Student: How does a small helical protein hold on to a surface where exposed aromatic rings and a methionine lie among lysines and glutamates? That is the problem at this site on the bacterial molybdopterin synthase catalytic subunit.

The target sequence is: MATVGMDFCELTTGPINVNLVARRVVPPECGATVTLDGYARRFTKVKTTGEIRETLYLEYEAYEGMALKEMRKLIDAAHSKFEISNIGIVHRTGKLEIGETSVVISVAAPHRKDAFAACEWLIKELKQTVPIWKKEVYADGEAWSEGEAAS

The starting minibinder, 87 residues long, is: GISPEEREKRIEKFLDKIVEFMKEKGVSEETRRKIKYRLKAFIEYYFEDPDDENFDKMARKMLRRFLDPELAEEIMKKVQEFLAQFQ

Folding the sequences together gives this model.
Amino acid sequence: MATVGMDFCELTTGPINVNLVARRVVPPECGATVTLDGYARRFTKVKTTGEIRETLYLEYEAYEGMALKEMRKLIDAAHSKFEISNIGIVHRTGKLEIGETSVVISVAAPHRKDAFAACEWLIKELKQTVPIWKKEVYADGEAWSEGEAAS
Amino acid sequence: GISPEEREKRIEKFLDKIVEFMKEKGVSEETRRKIKYRLKAFIEYYFEDPDDENFDKMARKMLRRFLDPELAEEIMKKVQEFLAQFQ
Repeated sequence: MATVGMDFCELTTGPINVNLVARRVVPPECGATVTLDGYARRFTKVKTTGEIRETLYLEYEAYEGMALKEMRKLIDAAHSKFEISNIGIVHRTGKLEIGETSVVISVAAPHRKDAFAACEWLIKELKQTVPIWKKEVYADGEAWSEGEAAS
Repeated sequence: GISPEEREKRIEKFLDKIVEFMKEKGVSEETRRKIKYRLKAFIEYYFEDPDDENFDKMARKMLRRFLDPELAEEIMKKVQEFLAQFQ
């Protein structure tokens, strides 16, 4: 079973094929996979004010070299923390329409509880450390989100 | 230059000063923790590629996600002063 050789992380400006990401992490033998599909929502609660706003579209910007390095560090750290086989992380950059996938994290593991735990940990860490930012464009303005509160 | 070990010590000391500065400005503990963690990663990346023209822009962008523009710029100036010691 090749665990390191089947890990991957990517940035892409095109649509993400969620099923394909999930298939790329599965080893030849049976196992469990957990896949997070993060996608653009029409309505957003602005964390600083509590206001609900209708999102027209999203735009993601990345510090690409650093983002890829940080995602690889997360993959390595996840292997140390959890009993898992392979991890795939794909994040989209550029403009996204409502309903399009912005990020996929797929984790393959011998046991499903480890796949769930690792996937949850990975999305939390990705949002905290990876320099990828979301701009939400509304009918009446725009704001950068993900802990990026306007003060 | 200095050894990697001495550089890491200076980085941690600098980050502690930034955390105290943010505390004095009323920044919440949660936000201070997030900024410290991310700023450490940015500084470490700087040393891997000091010639990257995008570092200042991206570091400012990260800080402005958490802080008002004035405070973010004050911190960015401190970062620039810190990094200048290694040039």

Tutor: It has to cover the nonpolar groups while leaving the charges with water or a partner. This binder faces the site with its second and third helices and the loop between them. All the structures and effects we discuss come from comparing computer predictions, and none is measured.

Student: What happens with the binder edit Phe42 to Gly?

Tutor: Phe42, on helix 2, nestles among the target's Tyr63, Met66, Pro131 and Trp133. Predicted binding is greatly reduced without it, and the mutant cannot be placed reliably on the target. Glycine probably leaves that nonpolar patch uncovered, and may also loosen the helix.

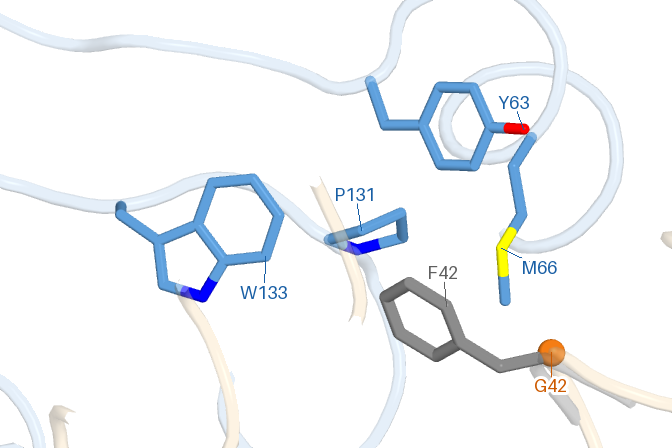
Binder Phe42 to Gly, overlaid on the earlier pose, with the old side chain gray, the new residue orange and target Tyr63, Met66, Pro131 and Trp133 blue. The close-ups each come from a single predicted structure, whose polar contacts are dashed; some don't hold up in repeat predictions, and the text doesn't count them.

Student: And Arg65 to Tyr, on helix 3?

Tutor: The arginine lies against target Trp133 and Trp144. Predicted binding is essentially unchanged. Tyrosine keeps both contacts and reaches target Ser145 and Glu146, so touching more residues is not enough in itself.

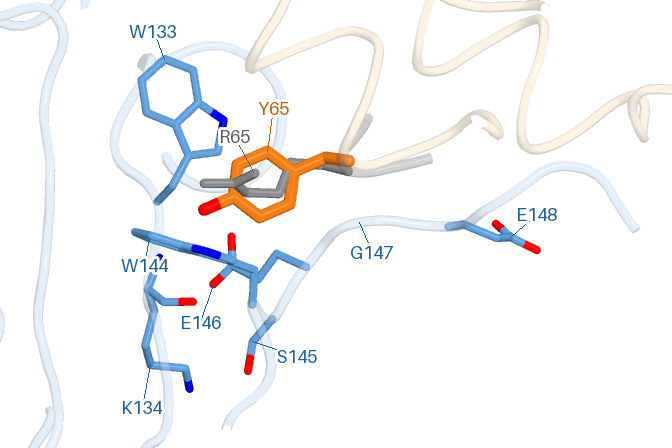
Binder Arg65 to Tyr, with target Trp133, Trp144, Ser145 and Glu146 among the residues shown.

Student: What about Tyr37 to Gln?

Tutor: This helix 2 tyrosine rests on target Thr129. The edit leaves predicted binding about the same. Glutamine only grazes target Glu125 and Thr129, which suggests the ring contributes little.

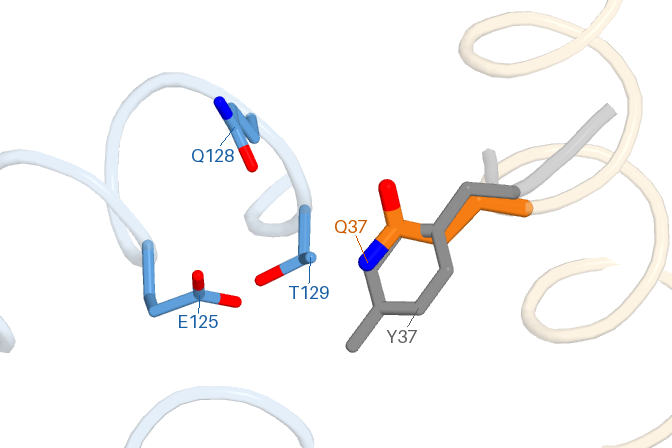
Binder Tyr37 to Gln, beside target Glu125, Gln128 and Thr129.

Student: How does Phe55 to Trp fare?

Tutor: Phe55, on helix 3, just brushes target Tyr63. The calculation has no clear preference. Tryptophan sits more fully against that tyrosine, but binder Lys61 stops packing against target Glu61, perhaps offsetting any gain.

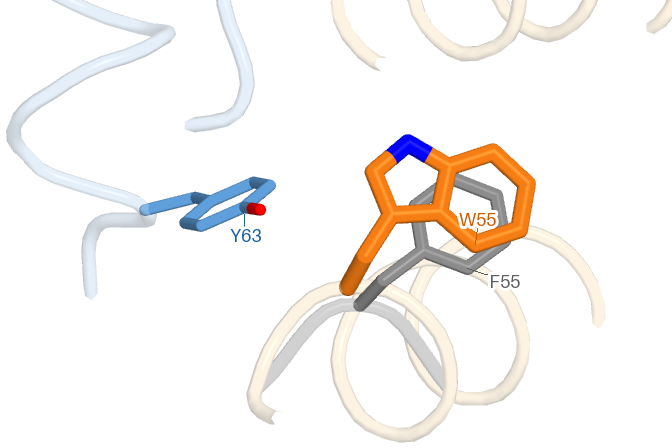
Binder Phe55 to Trp, beside target Tyr63.

Student: Suppose the edit is Phe42 to Arg?

Tutor: That again replaces the ring lying among target Tyr63, Met66, Pro131 and Trp133, and it is disfavored by the calculation. Arginine retains only Met66 from that group and forms a salt bridge with target Glu148. A charge pair apparently cannot make up for the lost nonpolar cover.

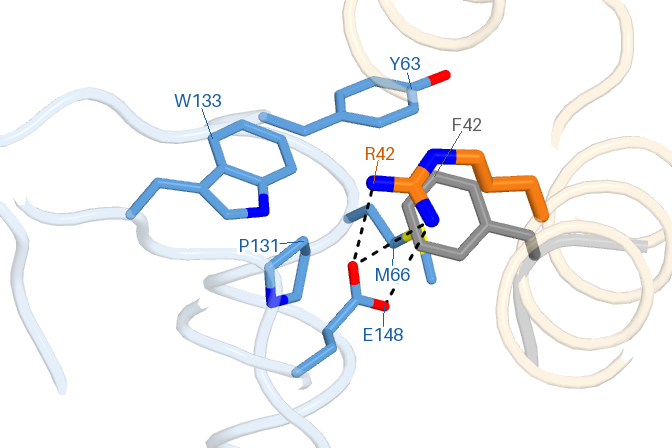
Binder Phe42 to Arg, with target Tyr63, Met66, Pro131, Trp133 and Glu148.

Student: What does Tyr45 to Lys do?

Tutor: Tyr45, on helix 2, spans target Tyr63, Gly65, Met66 and Lys69. Predicted binding is sharply reduced. Lysine touches only Tyr63, the binder shifts, and its Phe42 loses target Pro131. A thin, flexible chain probably cannot cover this surface, and its charge may sit poorly near target Lys69.

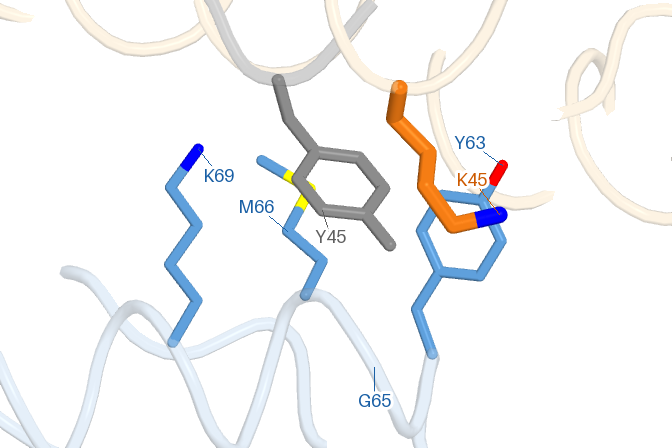
Binder Tyr45 to Lys, with target Tyr63, Gly65, Met66 and Lys69.

Student: And Tyr45 to Phe?

Tutor: This takes the hydroxyl off the ring covering that same patch, and predicted binding is effectively unchanged. Phenylalanine keeps all the tyrosine's partners, so the hydroxyl seems dispensable.

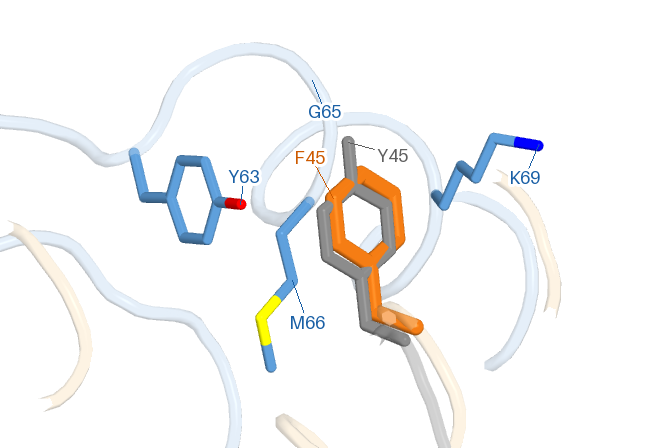
Binder Tyr45 to Phe, with target Tyr63, Gly65, Met66 and Lys69.

Student: What of Tyr45 to Val?

Tutor: Valine replaces the ring that reaches from target Tyr63 to Lys69. The calculation strongly disfavors it. Only the Tyr63 contact survives, the binder moves, and its Phe42 parts from target Pro131 and Trp133. Being nonpolar seems insufficient here without the ring's reach.

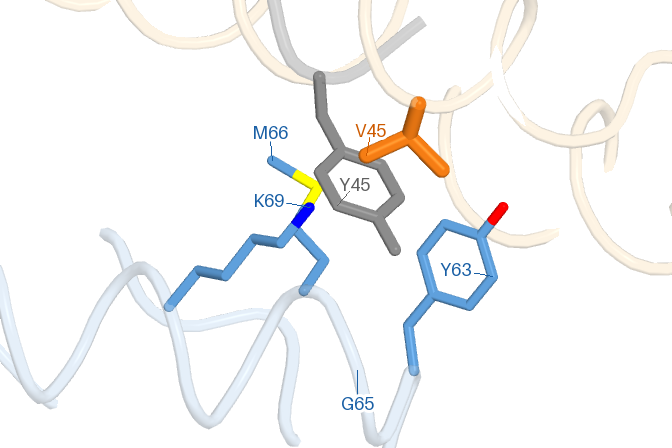
Binder Tyr45 to Val, with target Tyr63, Gly65, Met66 and Lys69.

Student: How about Tyr45 to Gln?

Tutor: Relative to tyrosine on target Tyr63, Gly65, Met66 and Lys69, predicted binding is reduced, though less than with lysine or valine. Glutamine still meets Tyr63 and Met66 and hydrogen bonds to Lys69. It plausibly does part of the ring's job. The starting design remains the current lead.

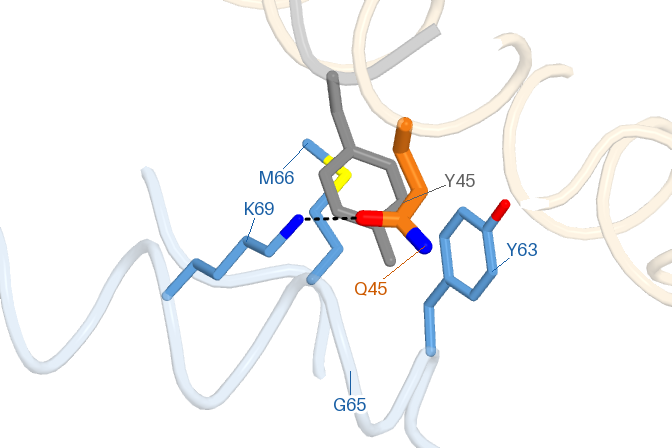
Binder Tyr45 to Gln, with target Tyr63, Gly65, Met66 and Lys69.

Student: What happens with Tyr37 to Arg?

Tutor: The tyrosine's partner is target Thr129. Predicted binding is improved, and this mutant becomes the current lead. Arginine lies along target Gln128 and Thr129 and forms a salt bridge with Glu125, while binder Glu44 pairs with target Lys73. Its aliphatic stem may suit this stretch of target helix; the contacts alone cannot tell us whether the charge matters.

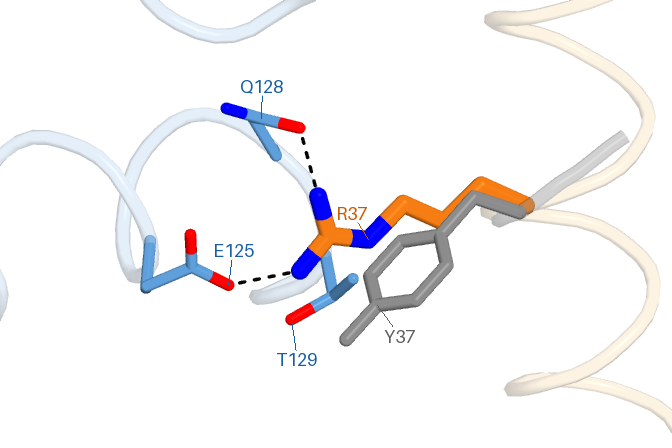
Binder Tyr37 to Arg, beside target Glu125, Gln128 and Thr129.

Student: From that design, what does Arg37 to Ile do?

Tutor: It removes the arginine that engages target Glu125, Gln128 and Thr129. Predicted binding is roughly unchanged, so Arg37 stays. Isoleucine only skims Gln128 and Thr129, and target Lys73 switches partners from binder Glu44 to Glu48. The Glu125 salt bridge therefore looks unnecessary. Aliphatic character may be the common factor, but such light contacts do not really explain the result.

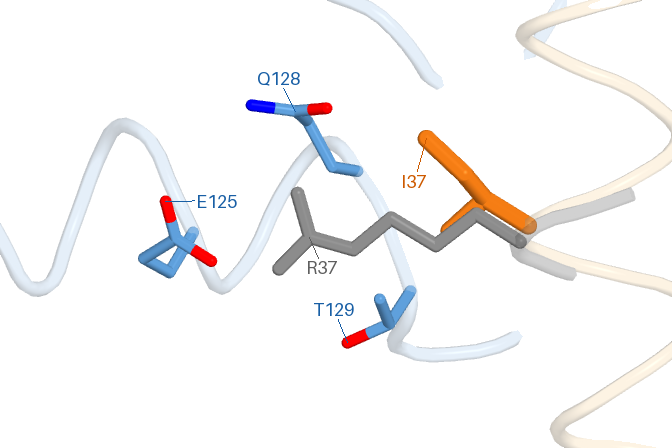
Binder Arg37 to Ile, beside target Glu125, Gln128 and Thr129.

Student: And Met58 to Val?

Tutor: Met58, on helix 3, leans on target Tyr63 and Trp133. The edit reduces predicted binding. Valine still touches both rings, but it is shorter and branches at the beta carbon, next to the backbone, which may worsen the fit or strain the helix.

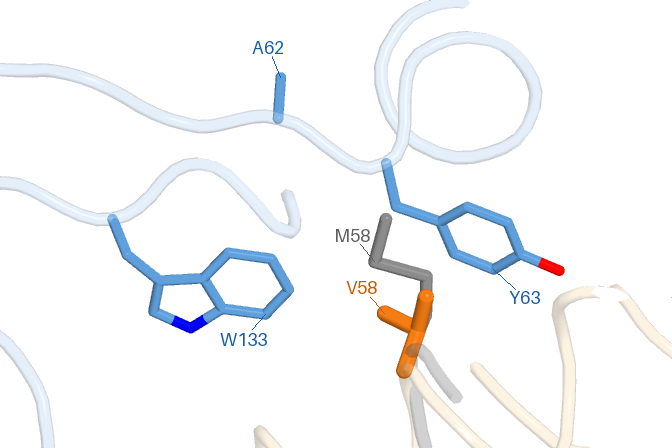
Binder Met58 to Val, with target Ala62, Tyr63 and Trp133.

Student: How does Met58 to Ile compare?

Tutor: Against the current lead, with methionine on those two target rings, it is strongly disfavored by the calculation. Isoleucine also touches both. Beta branching is again a plausible cause, though the contacts leave unexplained why it fares worse than valine.

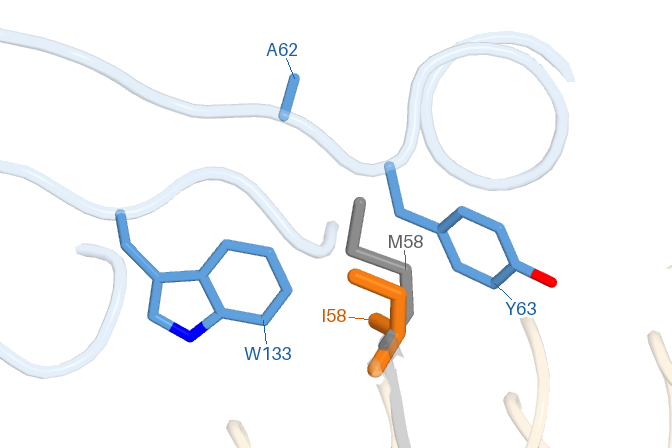
Binder Met58 to Ile, with target Ala62, Tyr63 and Trp133.

Student: What about Arg65 to Leu?

Tutor: Arg65 lies across target Trp133 and Trp144. This edit is favored by the calculation and joins Arg37 in the current lead. Leucine keeps both tryptophans and adds target Ser145, while binder Ala41 meets target Thr129 and binder Met62 meets target Trp133. Since tyrosine makes no difference here, a compact nonpolar group may be what lets the surfaces settle together.

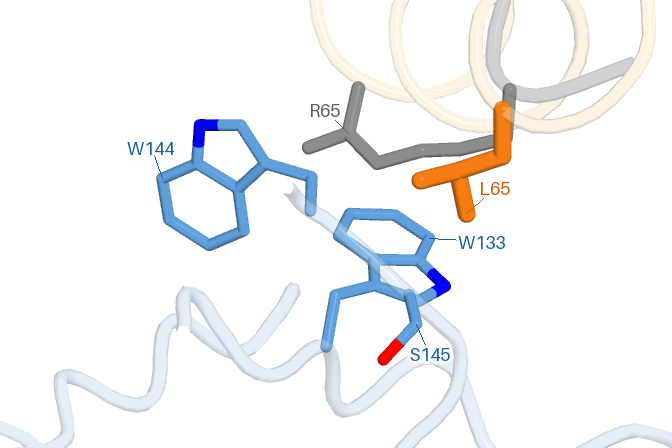
Binder Arg65 to Leu, with target Trp133, Trp144 and Ser145.

Student: What does Phe55 to Trp do in this background?

Tutor: Phe55 still makes only glancing contact with target Tyr63. Predicted binding is again about the same, so phenylalanine stays. Tryptophan presses against Tyr63, but binder Ala41 loses target Thr129. The larger ring seems to trade one contact for another.

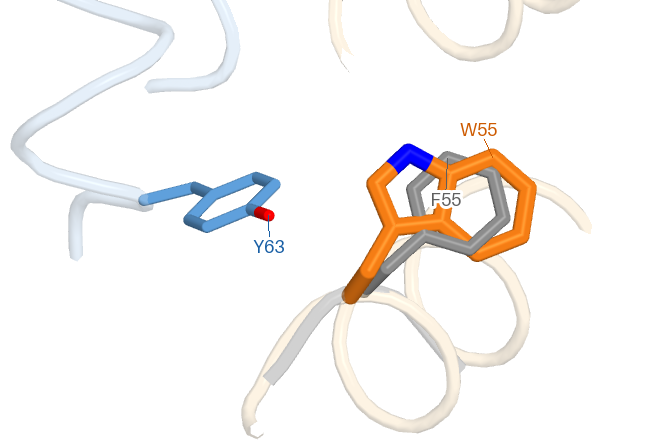
Binder Phe55 to Trp, next to target Tyr63.

Student: And Met58 to Tyr?

Tutor: The methionine touches target Tyr63 and Trp133. With tyrosine, predicted binding is improved, and the edit is carried into the current lead. The ring keeps both partners, extends to target Glu61 and Ala62, and hydrogen bonds to Glu61. Binder Met62 and Phe66 lose their contacts with target Trp133 and Glu146, respectively. Tyrosine probably suits this border between aromatic and charged surface, offering a broad face and a polar tip without beta branching.

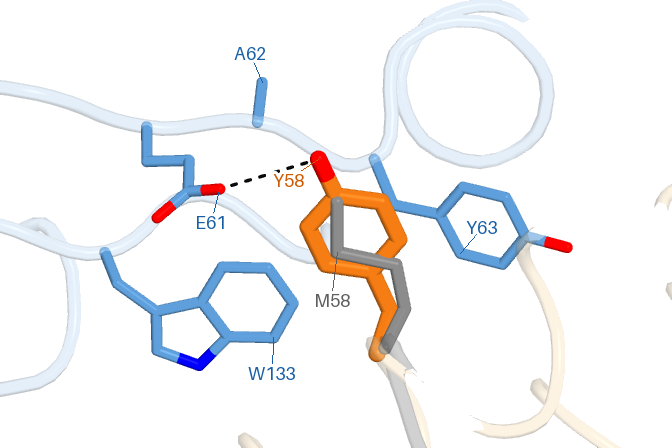
Binder Met58 to Tyr, with target Glu61, Ala62, Tyr63 and Trp133.

Student: How does Lys36 to Arg fare?

Tutor: Lys36 is on helix 2 but has no consistent partner on the target. Predicted binding is practically unchanged. Arginine finds no partner either and keeps the same charge, so the interface presumably feels little difference.

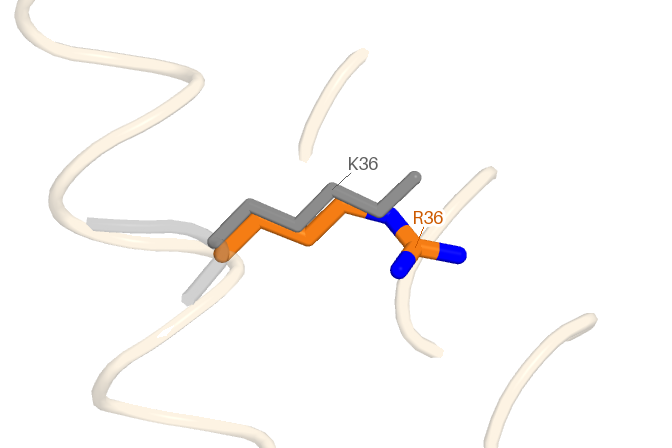
Binder Lys36 to Arg, with no target residue near enough to show.

Student: What about Glu8 to Met?

Tutor: Glu8, on helix 1, makes no lasting contact with the target. The calculation neither favors nor disfavors the edit, and it is not kept. Methionine does not engage the target either, probably because this position lies outside the binding face.

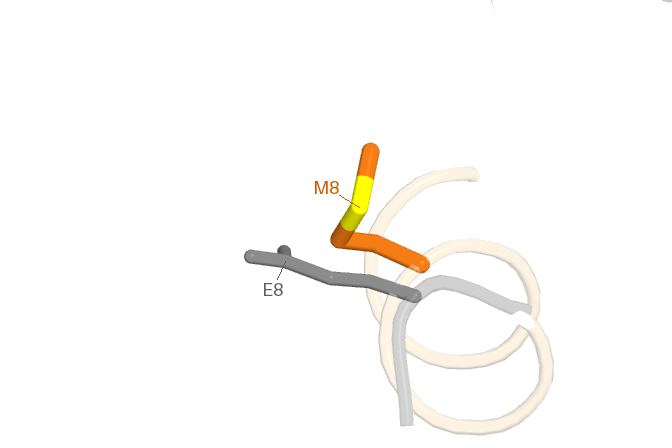
Binder Glu8 to Met, with no target residue close enough to appear.

Student: Which design comes out best overall?

Tutor: The one carrying Tyr37 to Arg, Arg65 to Leu and Met58 to Tyr. Its predicted binding is greatly improved over the start, and its interface is modelled with confidence.

Its sequence is: GISPEEREKRIEKFLDKIVEFMKEKGVSEETRRKIKRRLKAFIEYYFEDPDDENFDKYARKMLRLFLDPELAEEIMKKVQEFLAQFQ

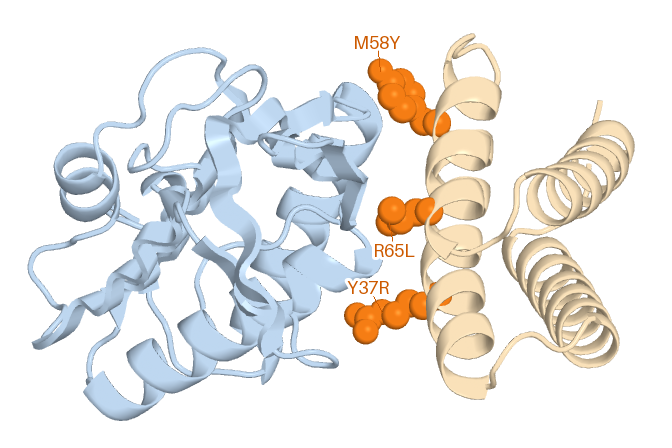
The whole final complex, with the target pale blue, the binder pale orange and the side chains that differ from the start as orange spheres.

Student: So what does this target want from a binder?

Tutor: The predictions favor aromatic rings at binder positions 42 and 45. Phe42 covers target Tyr63, Met66, Pro131 and Trp133, while either tyrosine or phenylalanine at 45 reaches across to target Lys69. On helix 3, they favor tyrosine at 58, linking the target's rings to its Glu61, and a compact nonpolar leucine at 65 against its tryptophans. At 37, arginine is favored over tyrosine, and isoleucine does about as well as arginine.

Around that core, binder Arg38 hydrogen bonds to the backbone of target Lys127 and Gln128, and binder Asp52 to target Tyr63. Binder Glu44, Glu48 and Lys61 pair with target Lys73, Lys69 and Glu61, respectively, though no mutant isolates the worth of these polar contacts.

The predictions argue against glycine or arginine at 42, lysine, valine or glutamine at 45, and beta-branched residues at 58. Above all, they favor keeping the target's nonpolar patch covered by side chains of matching shape.